# An antibody Fv against a bacterial BLUF domain protein

The surface covered by this antibody Fv lay on a bacterial BLUF domain-containing protein. It took in a helical patch early in the target's sequence, a loop bearing acidic residues, and the helices and tail at the C-terminus.

Target sequence: MHSYTDTSRLRGRAVLYRLIYAAETVGSTGASTLSLAQILGAATVNNRRDNITSAVMFHDGWCLQGIEGSRQDVDRLMRRIRDDRRLNNIRIVSDKPVAERRFPEPMGLCDDPCAMMKAIGLTNMAQITAYHADRIVELKQAA

Starting Fv: VH: DVQLQESGPSLVKPSQTLSLTCSVTGDSIRFRRWSWIRKFPGNRLEYMGFVRSDGSAYYNPSLKSRISITRDTSKNQYYLDLNSVTTEDTATYYCANRSLSYWGQGTLVTVSA VL: DIVLTQSPATLSVTPGNSVSLSCRASQSKILLLHWYQQKSHESPRLLIKYRKVLSSGIPSRFSGSGSGTDFTLSINSVETEDFGMYFCQQALGKSQTFGGGTKLEIK

Predicted starting complex, target first:
Amino acid sequence: MHSYTDTSRLRGRAVLYRLIYAAETVGSTGASTLSLAQILGAATVNNRRDNITSAVMFHDGWCLQGIEGSRQDVDRLMRRIRDDRRLNNIRIVSDKPVAERRFPEPMGLCDDPCAMMKAIGLTNMAQITAYHADRIVELKQAA
Amino acid sequence: DVQLQESGPSLVKPSQTLSLTCSVTGDSIRFRRWSWIRKFPGNRLEYMGFVRSDGSAYYNPSLKSRISITRDTSKNQYYLDLNSVTTEDTATYYCANRSLSYWGQGTLVTVSA
Amino acid sequence: DIVLTQSPATLSVTPGNSVSLSCRASQSKILLLHWYQQKSHESPRLLIKYRKVLSSGIPSRFSGSGSGTDFTLSINSVETEDFGMYFCQQALGKSQTFGGGTKLEIK
């Protein structure tokens, strides 16, 4: 029996996913103040519109991003990311359903990528695994 | 080279609102998270809250009904407002980034009749 | 709320000796445990992130360790510039608290 329906759960409510990908950056992408302003500004606007929350880390020529939203919204964003000329060699590190969002912002920038890499015991982003990704999510903590 | 500088009154009367400004140079405040912390007489530190890159804020529950943290990205400044102060709010107030790796010099605010 | 209890409140040490400062948490699984130094008339300075990761520019004589509810900041061969206050901090979720501090002073 369906005794009641929570309308807030029906409106926009879907199974949440968290997808984490790693990619190599092209040129100064993520390394210069100008490139960061362009990336974060556009991502904030687009992700807010699309009910996406995310966090991003730029380190040593790599981008690591976690993306949270419905299956449809995450897949749509990933299609745009795969077409982004500023990123190469995109690899999905993990993609799984989750019970709740861990990233509070449409696009949050990691303040200290070097410390994060050391905390998880990773020296080369090319070697990142789903285990490392889970560790990073634990350390980012929703605040 | 990121630098933070607190400014505002050094003396505030009980029941008034304490208002402080943090001016940031060497980085844009637009895309990062920015904190307020205070140190009471007796060396106790309290994390007060932070503002996020989308303008939303987190507040320490002990202050939630009295505190507001806002920002003005065009001035590269963010602000603390603490309402209905008492003498127990006398402290040195610091602005800092979210990771607390960059701190302002601190400003002593005394709440006294 | 998570309470951090630092001990001892004051620790007297002769320069050249090594010390350990304790921070004990009221709850386990504290991954976001950080350490700060504050010298007289200065702002706090981040020493250690994530229990064990040295912050940029911090000398290697500082190290952090611990897990569960017990965390330690160690200083090998204390130097005269190391005297001052030391605070631990936890930032798990939305709750963020500092310990009461340990004063490191010359013996």
């Amino acid at each position: 029996m369906h005794s009641y329906t929570d309308t807030s759960r029906l409106r926009g409510r879907a199974v949440l996913y968290r997808l984490i990908y790693a990619a190599e950056t092209v040129g100064s992408t993520g390394a210069s103040t100008l490139s960061l302003a362009q990336i974060l500004g556009a991502a904030t606007v687009n992700n807010r519109r699309d009910n996406i929350t995310s966090a991003v880390m730029f380190h040593d020529g790599w981008c690591l991003q976690g993306i949270e939203g419905s299956r449809q919204d995450v897949d749509r964003l990933m299609r745009r990311i795969r077409d982004d000329r500023r990123l190469n060699n995109i690899r999905i590190v993990s993609d799984k359903p989750v019970a709740e969002r861990r990233f509070p912002e449409p696009m949050g920038l990691c303040d200290d990528p070097c410390a994060m890499m050391k905390a998880i015991g990773l020296t080369n982003m090319a070697q990142i695994t789903a285990y490392h990704a889970d560790r990073i999510v634990e350390l980012k903590q929703a605040a | 080279d990121v630098q933070l500088q607190e400014s505002g009154p050094s003396l505030v009367k009980p029941s008034q609102t304490l208002s402080l400004t943090c001016s940031v140079t060497g980085d844009s405040i637009r895309f990062r998270r920015w904190s307020w912390i205070r140190k009471f007489p007796g060396n106790r530190l309290e994390y007060m809250g932070f503002v996020r890159s989308d303008g939303s804020a987190y507040y320490n529950p002990s202050l939630k009904s009295r505190i507001s943290i806002t920002r003005d990205t065009s001035k590269n400044q963010y602000y603390l407002d603490l309402n209905s102060v008492t003498t127990e709010d006398t402290a040195t107030y610091y602005c800092a980034n979210r990771s607390l790796s960059y701190w302002g010099q601190g400003t002593l605010v005394t709440v006294s009749a | 709320d998570i309470v951090l209890t630092q001990s001892p409140a004051t620790l007297s040490v002769t320069p050249g000796n090594s010390v350990s400062l304790s921070c004990r948490a009221s709850q386990s699984k504290i991954l976001l445990l950080h350490w700060y130094q504050q010298k007289s008339h200065e702002s706090p300075r981040l020493l250690i992130k994530y229990r064990k990761v040295l912050s940029s520019g911090i000398p290697s004589r500082f190290s952090g360790s611990g897990s569960g509810t017990d965390f330690t900041l160690s200083i090998n061969s204390v130097e005269t510039e190391d005297f001052g206050m030391y605070f631990c901090q936890q930032a798990l979720g939305k709750s963020q608290t500092f310990g009461g501090g340990t004063k490191l002073e010359i013996k």

All structures and binding outcomes described here were computed, and none was measured. Residues are numbered sequentially along each chain, not by an antibody scheme. Binder residues carry the prefix VH or VL, and unprefixed residues belong to the target.

In the starting model, VH Phe31 lay against the early helix, while VH Arg33 and VH Arg32 formed salt bridges with Glu105 and Asp111 in the acidic loop. VL Leu31, VL Leu32, VL Tyr50 and VL Val53 covered a largely nonpolar patch around Ala115, Ala119 and Leu139. A script chose the mutations, and each trial was built on and compared with the best design so far, called the template.

## The acidic loop and the Leu139 patch

Trial 1 combined VH R33V and VH S53K. Both original residues engaged Glu105, the arginine by a salt bridge and the serine by hydrogen bonds. The variant ranked far worse and could not be placed reliably on the target. Valine can neither reach as far as arginine nor pair with a carboxylate, and the lysine presumably failed to compensate.

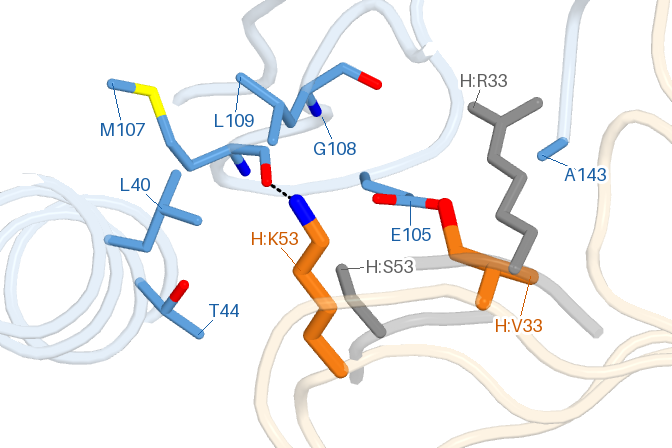
VH R33V and VH S53K near Glu105 and Leu109, with old side chains in gray, new ones in orange and target residues in blue. Throughout, dashed lines are the polar contacts of just the one model drawn; some don't hold up in repeat predictions, and the text doesn't count them.

Trial 2 made VL L31W, where leucine rested against Glu138 and Leu139, and VL K49L, where a framework lysine paired with Asp112. Predicted binding was reduced. The tryptophan kept both neighbours and hydrogen-bonded to Glu138, but VL Leu49 only grazed Asp112 and Ala115. The lost salt bridge may have outweighed the gains, although the tryptophan's bulk could also have contributed.

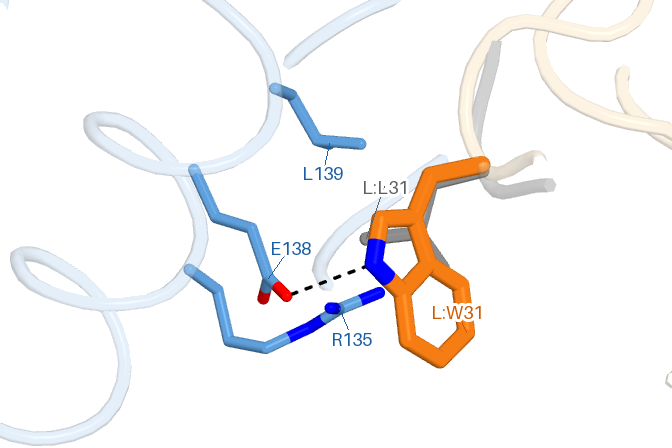
VL L31W beside Arg135, Glu138 and Leu139.

Trial 3 introduced VL L31V, Y50R, L92Y and G93L. VL Leu31 had touched Glu138 and Leu139, and VL Tyr50 had covered Ala115, Ala119 and Leu139. Along the tail, VL Leu92 met Gln141 and VL Gly93 brushed Ala142 and Ala143. The modelled interface deteriorated sharply, leaving no dependable pose. Putting a charge on the nonpolar patch was a plausible cause, but the four mutations could not be separated.

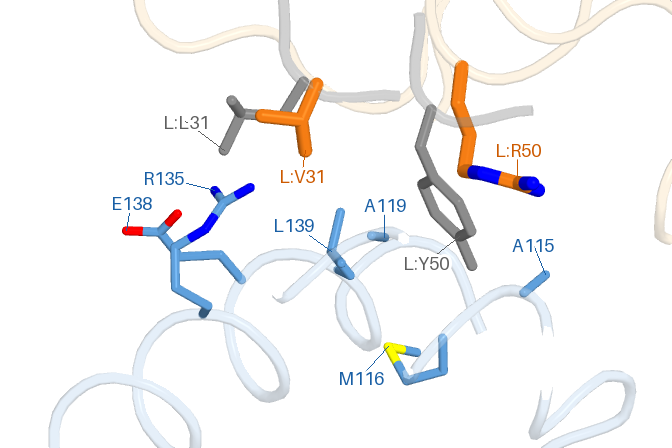
VL Y50R and VL L31V with Ala115, Ala119, Glu138 and Leu139.

In trial 4, VH S99Q replaced a serine in faint contact with Asp111, and VL L31A shortened the leucine on Glu138 and Leu139. This pair underperformed badly in silico, and its position on the target was uncertain. Alanine probably left Leu139 less well covered, while the glutamine's part was unclear.

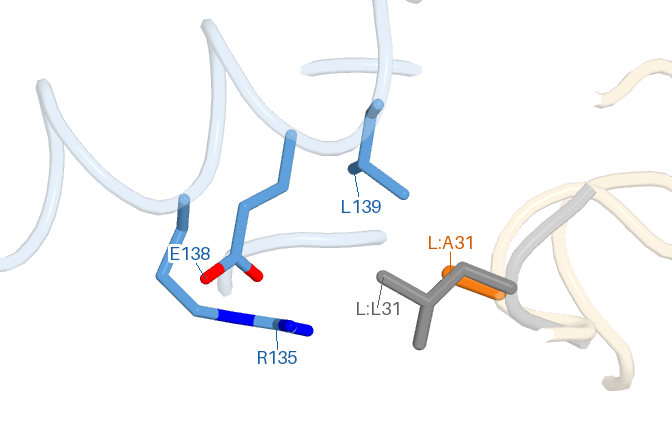
VL L31A near Arg135, Glu138 and Leu139, with the variant laid onto the template's pose.

Trial 5 changed the same leucine by VL L31I and added VL R51E, reversing a positive charge that sat close to Arg135. Predicted binding was essentially unchanged, and the template was retained. Neither new residue held a lasting contact. Relief of charge repulsion may have offset lost packing, or both effects may have been small.

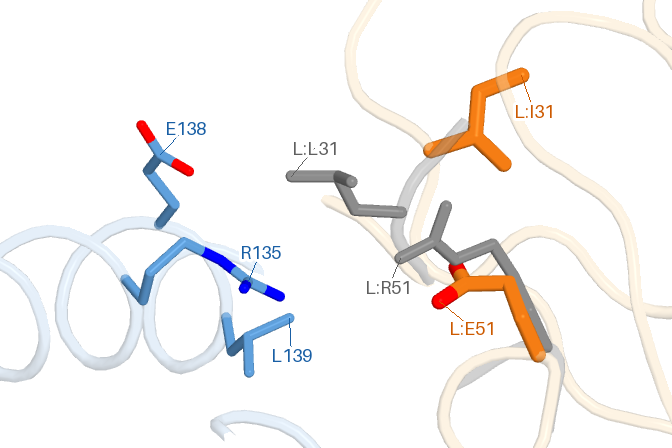
VL L31I and VL R51E with Arg135, Glu138 and Leu139.

## The VH loops and the VL contacts near the tail

Trial 6 paired VH D54S, at an aspartate lying against Pro106, with VL G93S, at the glycine skimming Ala142 and Ala143. It ranked about level with the starting design, which remained the template. Neither serine engaged the target steadily. VH Ser99 gained a hydrogen bond to Asp111, while VH Phe31 and VH Arg52 lost some packing, so the changes may have cancelled out.

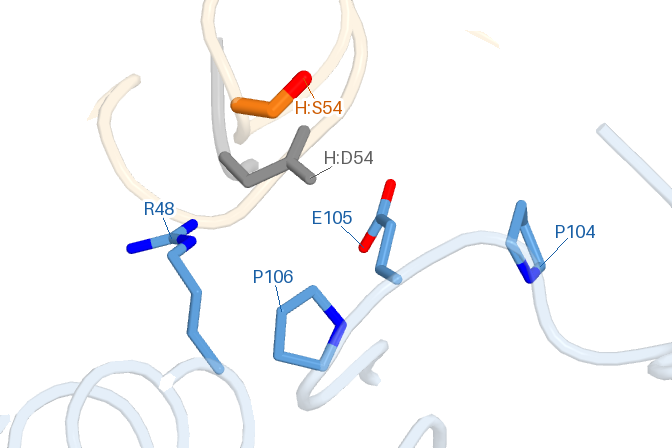
VH D54S near Arg48, Glu105 and Pro106.

Trial 7 brought together VH S28F, VH S53Q, VL A91S and VL L92R. VH Ser28 and VL Ala91 had lacked stable contacts, VH Ser53 had hydrogen-bonded to Glu105, and VL Leu92 had leaned on Gln141. The variant ranked far better, and all four mutations entered the template.

VH Phe28 now reached Thr33 and Ala37, and VH Gln53 lay along Glu105 while hydrogen-bonding to it. VL Ser91 scarcely met Gln141, and VL Arg92 had no regular partner. Elsewhere, VH Arg32 exchanged its Asp111 salt bridge for packing against Leu109, and hydrogen bonds formed from VH Asn97 to Asp111 and from VH Arg98 to the Ala143 backbone. The gain may have come from this wider rearrangement, and no single mutation could be credited.

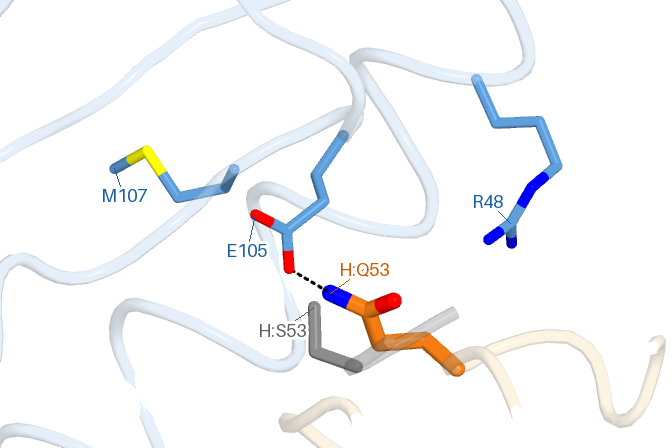
VH S53Q with Arg48, Glu105 and Met107.

Trial 8 made VH F31L, where the ring had covered Ala37, Leu40 and Gly41, and VL K29I, at a lysine with no persistent contact. The modelled interface improved, and both mutations were carried forward.

The pose shifted, with VH Leu31 settling against Leu36 and Ala37 while VL Ile29 stayed clear of the target. VH Arg33 gained a salt bridge to Asp111 and a hydrogen bond to the Leu109 backbone, although VH Phe28 left Ala37 and VH Arg32 left Leu109. The smaller leucine may have let the Fv reseat so that VH Arg33, whose guanidinium group can serve several acceptors at once, fitted the acidic loop better. An indirect effect of VL K29I was not excluded.

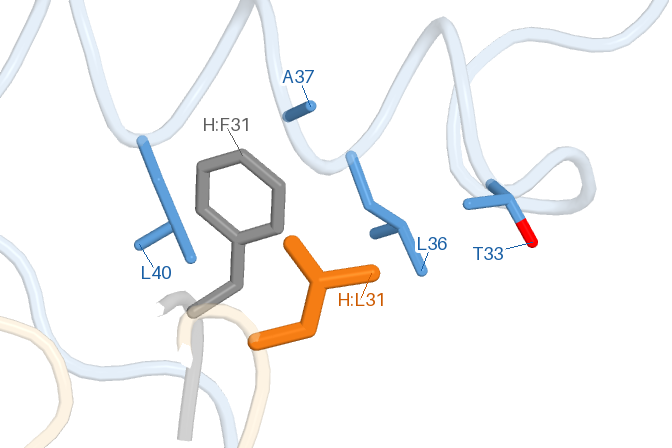
VH F31L by Thr33, Leu36, Ala37 and Leu40, with the old binder laid onto the new pose.

## The C-terminal residues and the Ala37 helix

Trial 9 combined VH F50T, at a ring resting on the terminal Ala143, with VL L32F, at a leucine touching Leu139. Predicted binding was greatly reduced. VH Thr50 made no lasting contact, whereas VL Phe32 reached both Glu138 and Leu139. VH Arg33 lost its bonds to Glu105 and Leu109 and gained one to the Ala143 backbone. Either change in size could have disturbed that arginine's network, and extra contact at Glu138 evidently did not compensate.

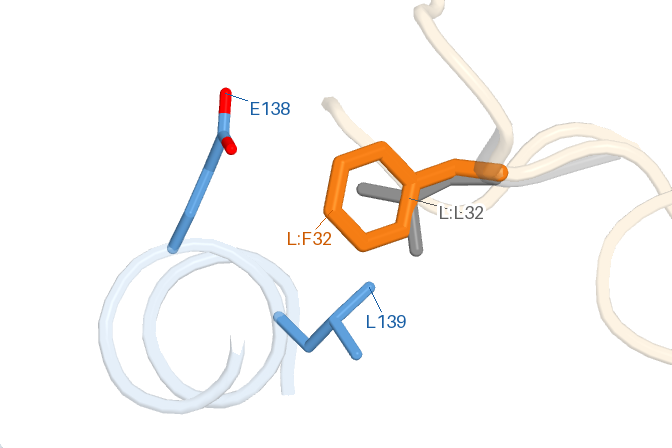
VL L32F beside Glu138 and Leu139.

In trial 10, VH F28A removed the ring lying on Thr33, and VL L31I altered a leucine that now touched only Leu139. The variant outperformed the template in silico and replaced it. VH Ala28 sat clear of the target, VL Ile31 stayed on Leu139, and a close approach between the negative charges of VH Asp54 and Glu105 disappeared. That relief may have helped, and the ring appeared dispensable in this pose. VL L31I had been part of a neutral pair in trial 5, so isoleucine was not shown to be better in itself.

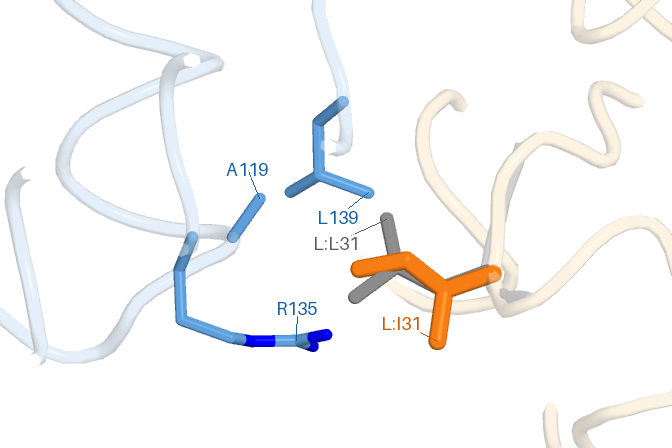
VL L31I with Ala119, Arg135 and Leu139.

Trial 11 made VH R30F, at an arginine just brushing Ala37, and VL G93S, at a glycine whose backbone by now hydrogen-bonded to Gln141. It ranked worse. VH Phe30 rested on Ala37, but VH Leu31 lost that contact, and VH Arg33 let go of Leu109 and Asp111. VL Ser93 lacked the Gln141 bond and only grazed Ala142. The ring may have competed with its neighbour, and serine may have disfavoured a backbone shape open to glycine.

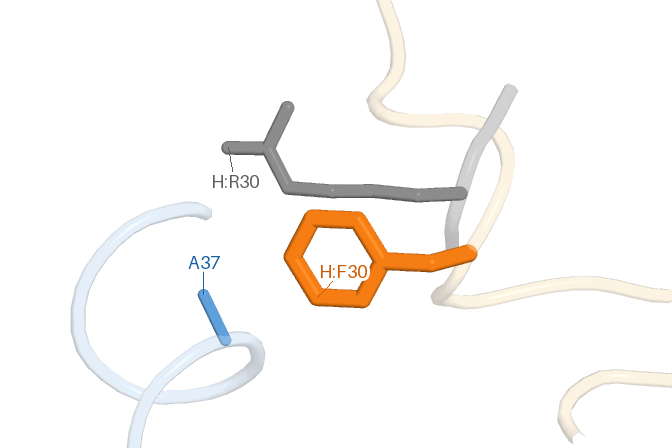
VH R30F next to Ala37.

Trial 12 applied VL I31T and VL L32R to the aliphatic pair covering Leu139. The modelled interface deteriorated severely, and no trustworthy pose emerged. A hydroxyl and a charged group are costly to bury against leucine, which offers neither a partner, so the likely cause was loss of hydrophobic cover.

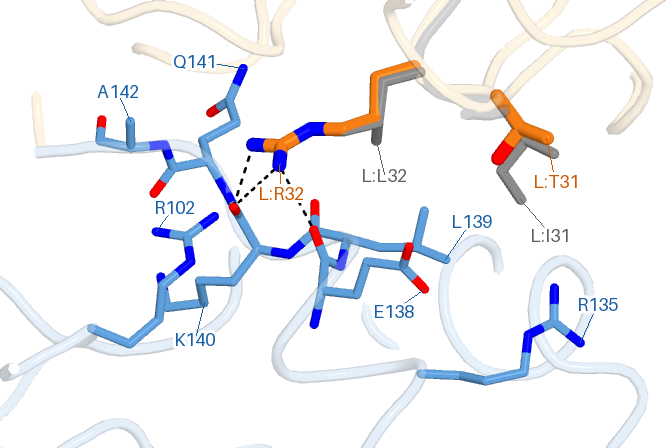
VL I31T and VL L32R among Arg135, Glu138, Leu139, Lys140 and Gln141.

## CDR-H2 beside Arg48 and Glu105

Trial 13 combined VH R52Y and VH D54S. The arginine had lain against Glu105 and hydrogen-bonded to the Ala143 backbone, and the aspartate now formed a salt bridge with Arg48. The variant underperformed in silico. VH Tyr52 contacted Pro104 and Glu105, and VH Ser54 hydrogen-bonded to Glu105. However, their links to Ala143 and Arg48 were gone, and VH Arg33 lost Glu105 and Leu109. The new neutral contacts were probably a poor exchange for the charged ones.

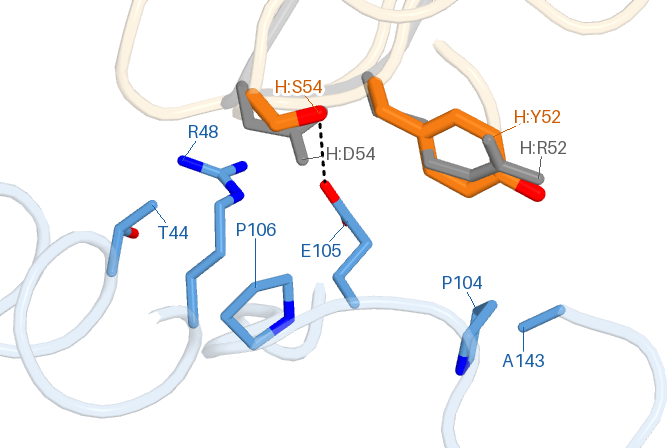
VH R52Y and VH D54S with Arg48, Pro104, Glu105 and Ala143.

Trial 14 repeated VH D54S and VL G93S from trial 6, this time with the aspartate paired to Arg48 and the glycine bonded to Gln141. Predicted binding was reduced. VH Ser54 turned to Glu105, and VL Ser93 made only glancing contact with Ala142. VH Arg52 took over the Glu105 salt bridge from VH Arg33, which also lost Leu109. A formerly neutral pair had become costly, most likely because both positions had since acquired specific partners.

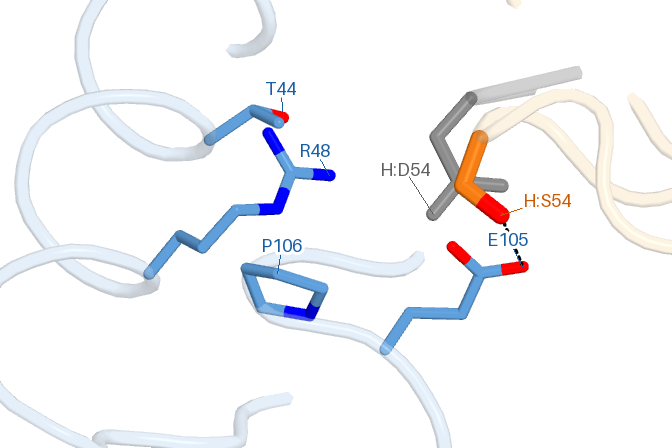
VH D54S with Thr44, Arg48, Glu105 and Pro106.

Trial 15 introduced VH R52E, VH Q53N, VL L32H and VL Y50I. VH Arg52 had engaged Glu105 and Ala143, and VH Gln53 the Leu109 backbone. VL Leu32 had covered Leu139, and VL Tyr50 had spanned Ala115, Met116 and Ala119. The design ranked far worse, with no reliable placement on the target. A carboxylate beside Glu105 would be expected to repel it, and the other mutations reduced reach or nonpolar cover, but their shares were unknown.

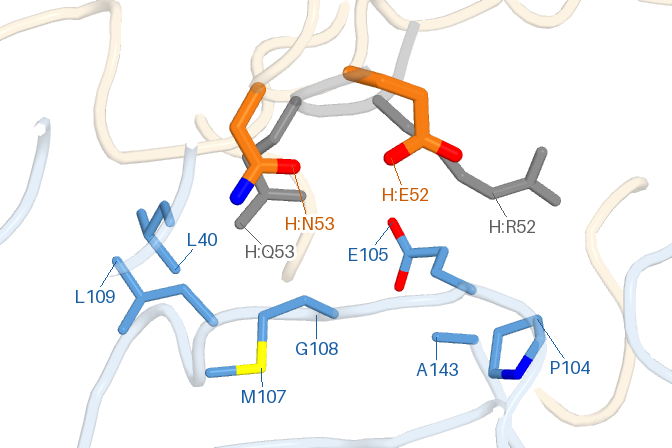
VH R52E and VH Q53N near Glu105, Leu109 and Ala143.

## The interface as a whole

The best design was the one from trial 10, which ranked far better than the start and had a confidently predicted interface. Relative to the start, it carried VH S28A, F31L and S53Q, and VL K29I, L31I, A91S and L92R.

Final Fv: VH: DVQLQESGPSLVKPSQTLSLTCSVTGDAIRLRRWSWIRKFPGNRLEYMGFVRQDGSAYYNPSLKSRISITRDTSKNQYYLDLNSVTTEDTATYYCANRSLSYWGQGTLVTVSA VL: DIVLTQSPATLSVTPGNSVSLSCRASQSIIILLHWYQQKSHESPRLLIKYRKVLSSGIPSRFSGSGSGTDFTLSINSVETEDFGMYFCQQSRGKSQTFGGGTKLEIK

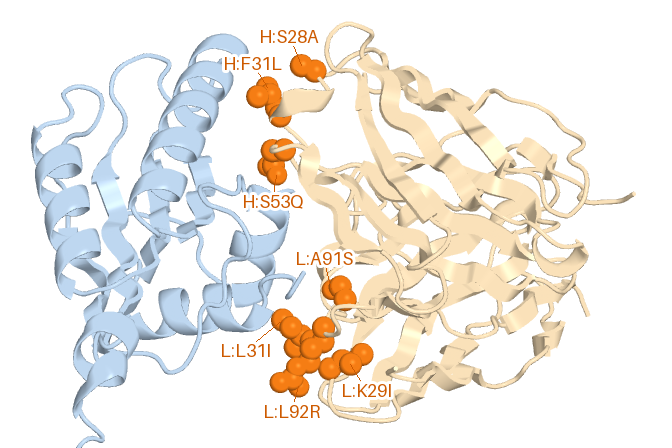
The final complex, with the target in pale blue, the binder in pale orange and side chains that differ from the start as orange spheres.

Every trial changed several residues, so preferences at single positions remain inferences. At the acidic loop, the predictions favored long, positive or polar side chains. VH Arg33 bridged Glu105 and Asp111 and bonded to the Leu109 backbone, supported by VH Gln53 on Leu109 and VH Arg52 between Glu105 and Ala143. In the final pose, they also favored the negative charge of VH Asp54 opposite Arg48.

On the helices, the predictions favored nonpolar cover: VH Leu31 on Leu36 and Ala37, leucine or isoleucine at VL position 31 with VL Leu32 on Leu139, and VL Tyr50 and VL Val53 over Ala115 and Ala119. The tail was held by the aromatic VH Phe50 and VH Tyr58 at Ala143, and by hydrogen bonds from VH Arg98 and the VL Gly93 backbone to Gln141.

The predictions argued against small or polar residues facing Leu139, replacing the rings at VH or VL position 50, and adding a side chain at VL position 93 once its backbone was engaged. They also disfavored new contacts gained at the expense of the bonds between VH Arg33 and the acidic loop.